Student: The target is the RhuM protein from Bacteroidales, possibly just one domain of it: MKRGIIIIENKTVSVTGNEVWMTATEIAGLFHAGVPAVNAAIKAVRKSDVLNDYEVCRYMRLENGLHADVYALEIIIPIAFRLNTYCTHVFRRWWKTEKYGRKL

The starting binder is a nanobody: QVQLVESGGGLVQPGGSLRLSCAASGSLSSFDYVGWYRQAPGEQRESVASMFTEVFRRYADSVKGRFTISRDNAKNTVALQMNSLKPEDTAVYYCHAARFTIGDIQAYWGQGTQVTVSS

Structure prediction before any mutation:
């Protein structure tokens, strides 16, 4: 297993690896949102001029041996800004703090 | 409206180095994402390197170990150090920055700087 995963526990955000790659199901679990809402948010973010789809979406073999589409931070972060849950609020606060140079 | 202006491009021999710089008219600290993209003639634009915070950096596989992205918020610039250049690195290089707000992505692009790697 080589991919990083974002976790929210007790109002604390942490990352478990070096480079974040998460499935739509993992993003849904992270933000406590439905998979359909996450998929719609992914679609909306990918339509923007911000990202190159070839660099932020990969088809990857997971640690359980199954293959899935995984998404980079470039997609995950703006999803937190499109969904309105307690966990997206916690994530956005953490992101603004980390953006200004705070360490994890 | 933010303007991004690239500099540092030029002609270089294979194995050489260049340092690209991107100056912003607004505060770079307001952006969630800064990065470098490149586009060769007849090709799609591709991400080269990006930076979300002082810590989170990502590089295209083709440039890992050769290119380094950095930013200097005091000088309001983002840079790309390009070492061990190859002819395949020939492209127009674009500076890119984005700000994430509720329900929106505000994205900005520079006009580009030409990098040519040839004998």
């Amino acid at each position: 297993m080589k991919r990083g995963i974002i976790i929210i526990e007790n109002k604390t955000v942490s990352v478990t690896g070096n480079e974040v790659w998460m499935t739509a199901t993992e993003i849904a679990g992270l933000f406590h949102a439905g998979v359909p809402a996450v998929n719609a948010a992914i679609k909306a973010v990918r339509k923007s001029d911000v990202l190159n789809d070839y660099e932020v979406c990969r088809y990857m073999r997971l640690e359980n041996g199954l293959h899935a589409d995984v998404y980079a931070l470039e997609i995950i972060i703006p999803i937190a800004f499109r969904l309105n849950t307690y966990c997206t609020h916690v994530f956005r606060r953490w992101w603004k703090t980390e953006k200004y140079g705070r360490k994890l | 409206q933010v303007q991004l202006v690239e500099s540092g491009g030029g002609l270089v021999q294979p194995g050489g180095s260049l340092r690209l710089s991107c100056a912003a008219s607004g505060s770079l600290s307001s952006f969630d994402y800064v990065g470098w993209y490149r586009q060769a003639p007849g090709e799609q634009r591709e991400s080269v390197a990006s930076m979300f915070t002082e810590v989170f950096r990502r590089y295209a596989d083709s440039v890992k170990g050769r290119f380094t992205i950095s930013r200097d918020n005091a000088k309001n610039t983002v840079a790309l150090q390009m070492n061990s250049l190859k002819p395949e690195d020939t492209a127009v290089y674009y500076c890119h920055a984005a700000r994430f707000t509720i329900g929106d992505i505000q994205a900005y692009w520079g006009q580009g700087t030409q990098v040519t790697v040839s004998s």

Where does it sit?

Tutor: On a largely helical site, where the target's hydrophobic V50, L73, I77, P78, F81 and W95 accompany its acidic E74. Every structure and outcome here is computed, not measured. Mutations are made in the baseline, meaning the best binder so far.

Student: Consider S29A with F52L. Do they raise, lower or preserve binding?

Tutor: They raise predicted binding, and both enter the baseline. Leucine in CDR2 keeps phenylalanine's contacts with target L73, E74, I77 and W95, so a ring seems unnecessary. In CDR1, alanine gives up a faint contact with target K99. Neither mutation can be credited alone.

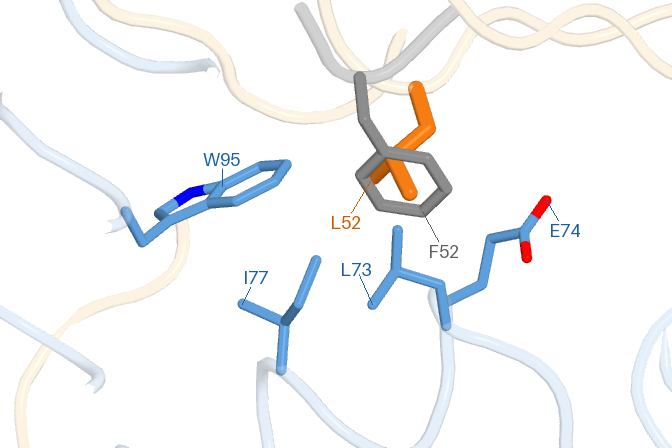
F52L beside target L73, E74, I77 and W95, with the old side chain gray, the new orange and target residues blue. The close-ups each come from a single predicted structure, whose polar contacts are dashed; a bond that most other predictions lack is treated as absent in the text.

Student: Do Y33I and F100L strengthen binding?

Tutor: No, predicted binding gets weaker. The CDR1 tyrosine rests against target V50, L51 and E74, whereas isoleucine only grazes E74. The CDR3 leucine still meets target I77, P78 and F81, but the binder shifts.

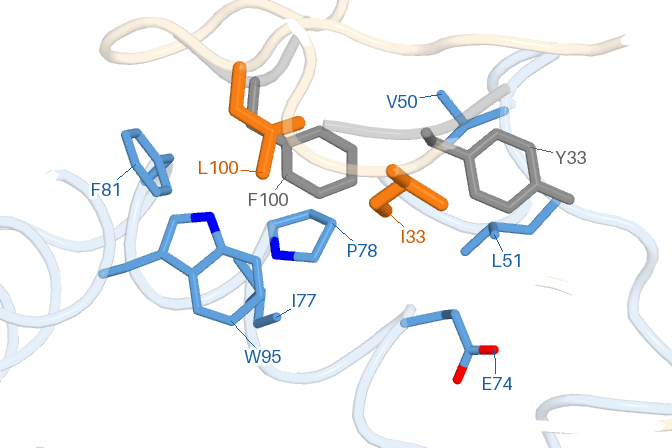
Y33I and F100L near target V50, L51, E74 and F81.

Student: Do R58K and F100W impair binding?

Tutor: Yes, modelled binding is impaired. Binder R58 forms salt bridges with target E19 and E74; lysine keeps only the latter, perhaps lacking arginine's broad reach. Tryptophan retains phenylalanine's partners, but binder I105 leaves target P78.

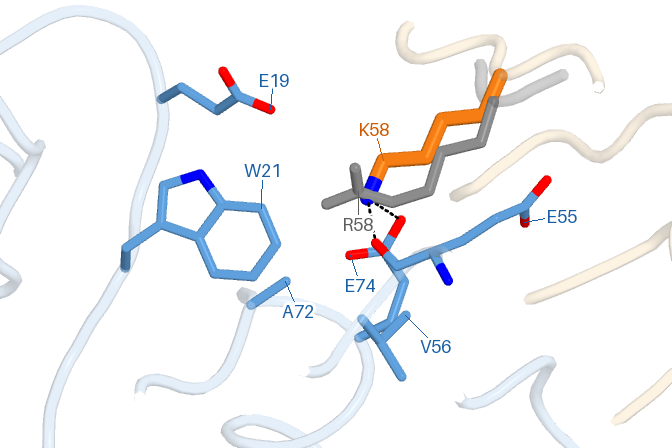
R58K near target E19, E55 and E74.

Student: Would Y33M with F100M make binding worse or better?

Tutor: Worse, by prediction. Binder M33 trades target V50 and L51 for P78, M100 keeps the existing packing partners, and the pose moves. Flexible chains may brace this surface less well than rings.

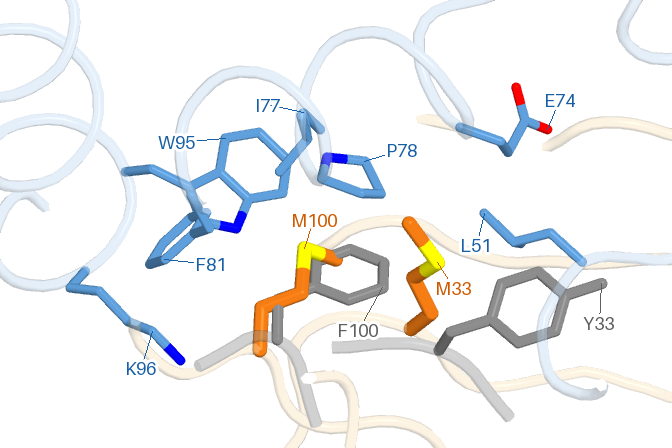
Y33M and F100M near target L51, E74, P78 and F81.

Student: Is the Y33G, L52Y variant going to bind worse?

Tutor: Yes, it is expected to. Glycine has no side chain to replace tyrosine's packing. Binder Y52 reaches target L51 but abandons L73 and I77.

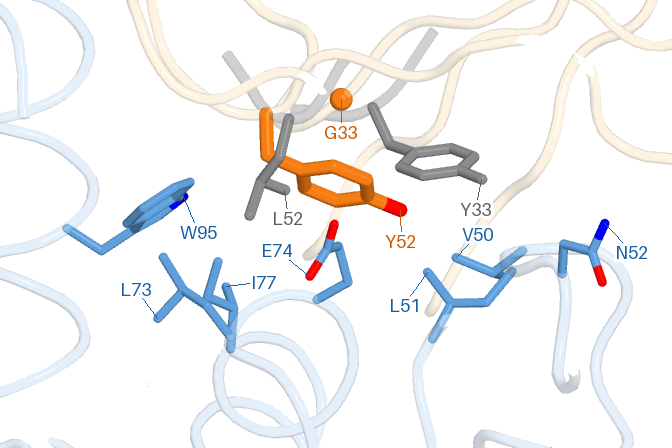
Y33G and L52Y near target L51, L73, E74 and I77.

Student: Do L52R and T101M raise, lower or preserve binding?

Tutor: They lower predicted binding sharply. Of leucine's partners, arginine keeps only target W95, and the binder moves, plausibly because a charge suits this greasy patch poorly. Binder position 101 just brushes target F81 either way.

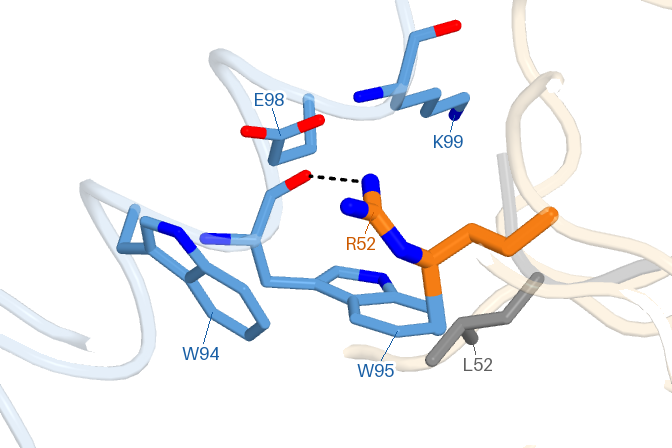
L52R near target W95, E98 and K99, with the old binder laid onto the new pose.

Student: Do R58N and A107L strengthen binding?

Tutor: No, predicted binding is far weaker. Short, neutral asparagine cannot replace arginine's salt bridges to target E19 and E74, and leucine adds bulk where alanine skims target V50. The binder cannot be placed reliably, so its new contacts are unknown.

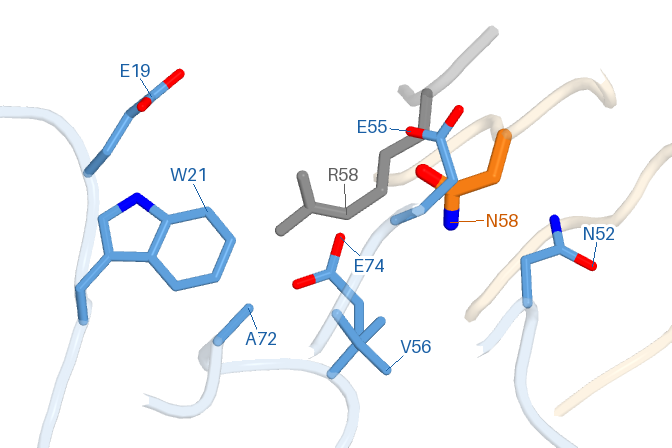
R58N with target E19, E55 and E74.

Student: Do Y33M and G103L impair binding?

Tutor: Yes, computed binding suffers. Methionine retains only target L51, leucine loses glycine's backbone hydrogen bond to target F81, and the pose shifts. Either loss could matter.

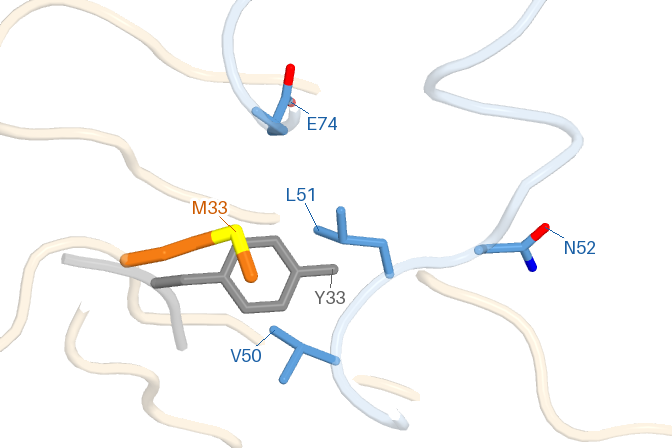
Y33M near target V50, L51 and E74.

Student: Hypothetically, would T53S with A98L make binding worse or better?

Tutor: Better in the predictions, so both join the baseline. Alanine hardly reaches target V50, while leucine lies against V50 and L51, perhaps filling spare hydrophobic space. Serine keeps target W95 and adds Y100, so either could contribute.

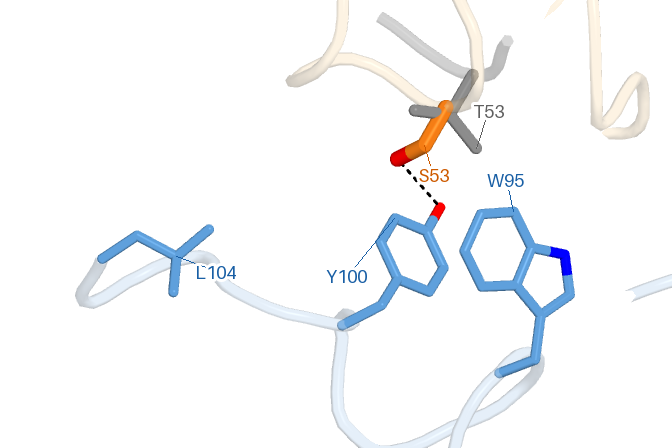
T53S near target W95 and Y100.

Student: Is the V55R, T101I variant going to bind worse?

Tutor: No, it is predicted to bind better and becomes the baseline. Valine only skirts target Y100 and G101, whereas the long arginine donates hydrogen bonds to the backbone of target V15 and G17. Isoleucine, like threonine, scarcely meets target F81.

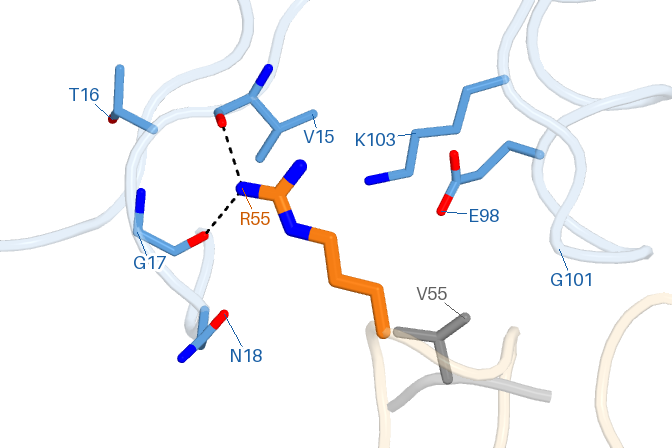
V55R near target V15, G17 and E98.

Student: Consider Y33F with L52T. Is binding raised, lowered or preserved?

Tutor: Greatly lowered, as modelled. Threonine, shorter and more polar than leucine, holds only target W95. Phenylalanine leaves target L51 and takes up L73 and I77, apparently without compensating.

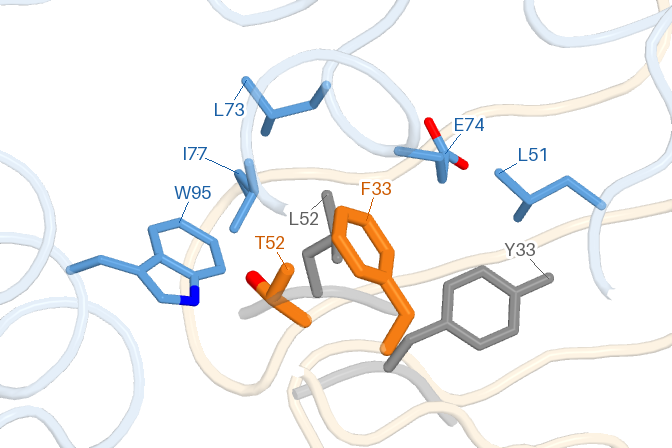
Y33F and L52T near target L51, L73, I77 and W95.

Student: Do I101T and D104G strengthen binding?

Tutor: No, predicted binding stays about the same, and the baseline stands. The replaced residues only graze target F81 and R82. Binder G103 loses its hydrogen bonds to those two, at little apparent net cost.

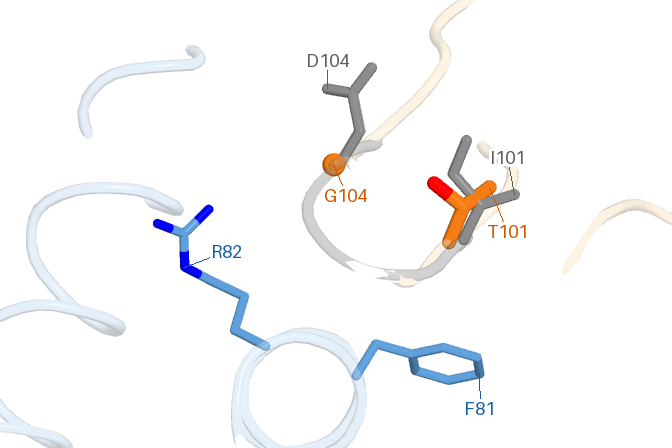
I101T and D104G near target F81 and R82.

Student: Do L28I and I102A impair binding?

Tutor: No, modelled binding is left intact, though neither is kept. Binder position 28 has no lasting contact either way. Alanine loses isoleucine's packing against target R92, suggesting that contact is dispensable.

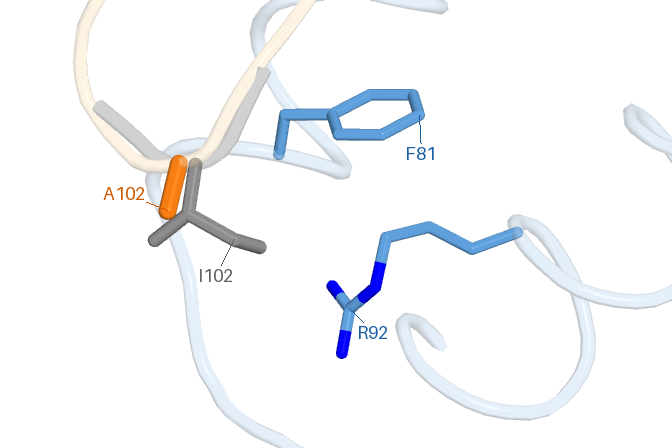
I102A near target F81 and R92.

Student: Would G103A with A107S make binding worse or better?

Tutor: Neither, by prediction, so the baseline stays. Alanine preserves glycine's hydrogen bonds to target F81 and R82, which use the binder's backbone. Serine loosens the contact with target V50.

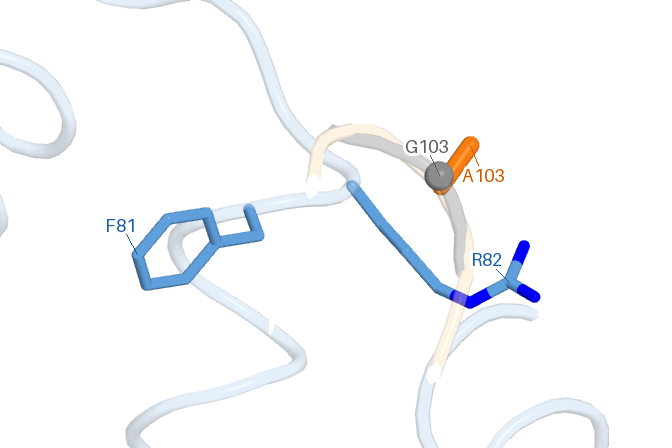
G103A near target F81 and R82.

Student: Is the R55A, I101V variant going to bind worse?

Tutor: Yes, worse as computed. Alanine loses arginine's hydrogen bonds to target V15 and G17. That is the likelier cause, since binder position 101 remains only marginally in touch with target F81.

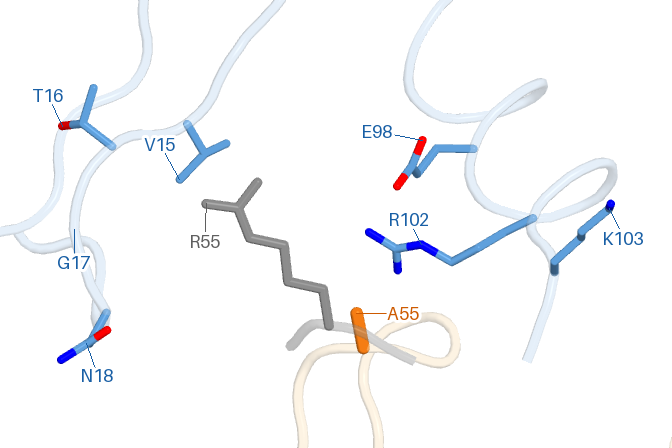
R55A near target V15, G17 and R102.

Student: Do D32N and Y33W raise, lower or preserve binding?

Tutor: They lower predicted binding steeply. Neutral asparagine loses aspartate's salt bridge to target K99 and hydrogen bond to W95. Tryptophan, possibly too bulky, keeps target L51 but loses E74.

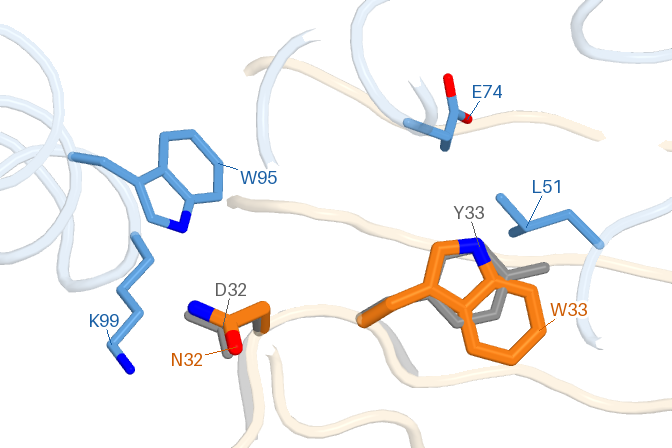
D32N and Y33W near target L51, E74, W95 and K99.

Student: Do F100L and A107H strengthen binding?

Tutor: No, expected binding is much weaker. Leucine still meets target I77, P78 and F81, while histidine keeps target V50 and adds a hydrogen bond to S48. Those contacts don't explain the drop, but elsewhere binder Y33 and L52 lose target L51 and I77, respectively.

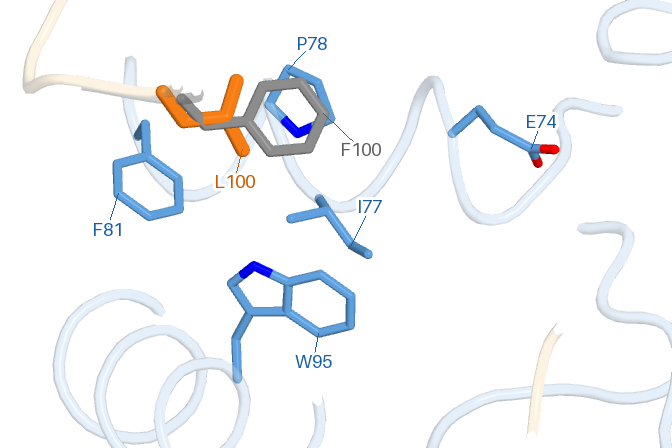
F100L near target I77, P78 and F81.

Student: Which design is best overall?

Tutor: The one carrying S29A, F52L, T53S, V55R, A98L and T101I, with a confidently modelled interface and far better predicted binding than the start: QVQLVESGGGLVQPGGSLRLSCAASGSLASFDYVGWYRQAPGEQRESVASMLSERFRRYADSVKGRFTISRDNAKNTVALQMNSLKPEDTAVYYCHALRFIIGDIQAYWGQGTQVTVSS

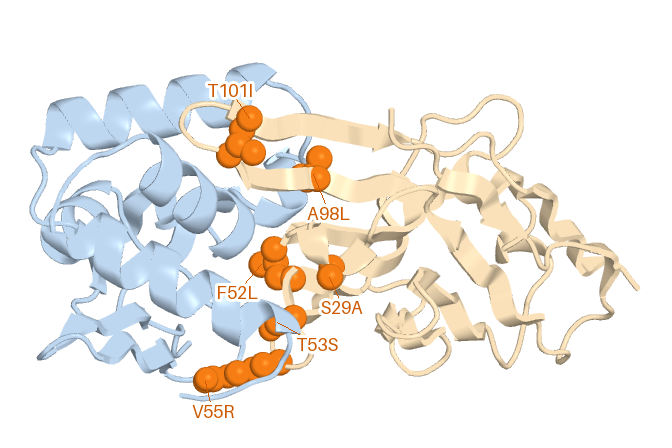
The final complex, with the target pale blue, the binder pale orange and changed side chains as orange spheres.

Student: What does this target want from a binder?

Tutor: The predictions favor well-fitted hydrophobic packing: binder L52 against target L73, I77 and W95; binder L98 against target V50 and L51; binder Y33 against target L51 and E74; and binder F100 against target I77, P78 and F81. Around these, they favor arginine at binder position 58 for target E74, arginine at 55 for the backbone of target V15 and G17, and aspartate at 32 for target K99.

They disfavor polar or charged residues at binder position 52, replacing Y33 or F100, and removing those arginines or that aspartate. Binder positions 101, 102 and 104 look more forgiving. Because the mutations come in pairs, each single-position preference remains an inference.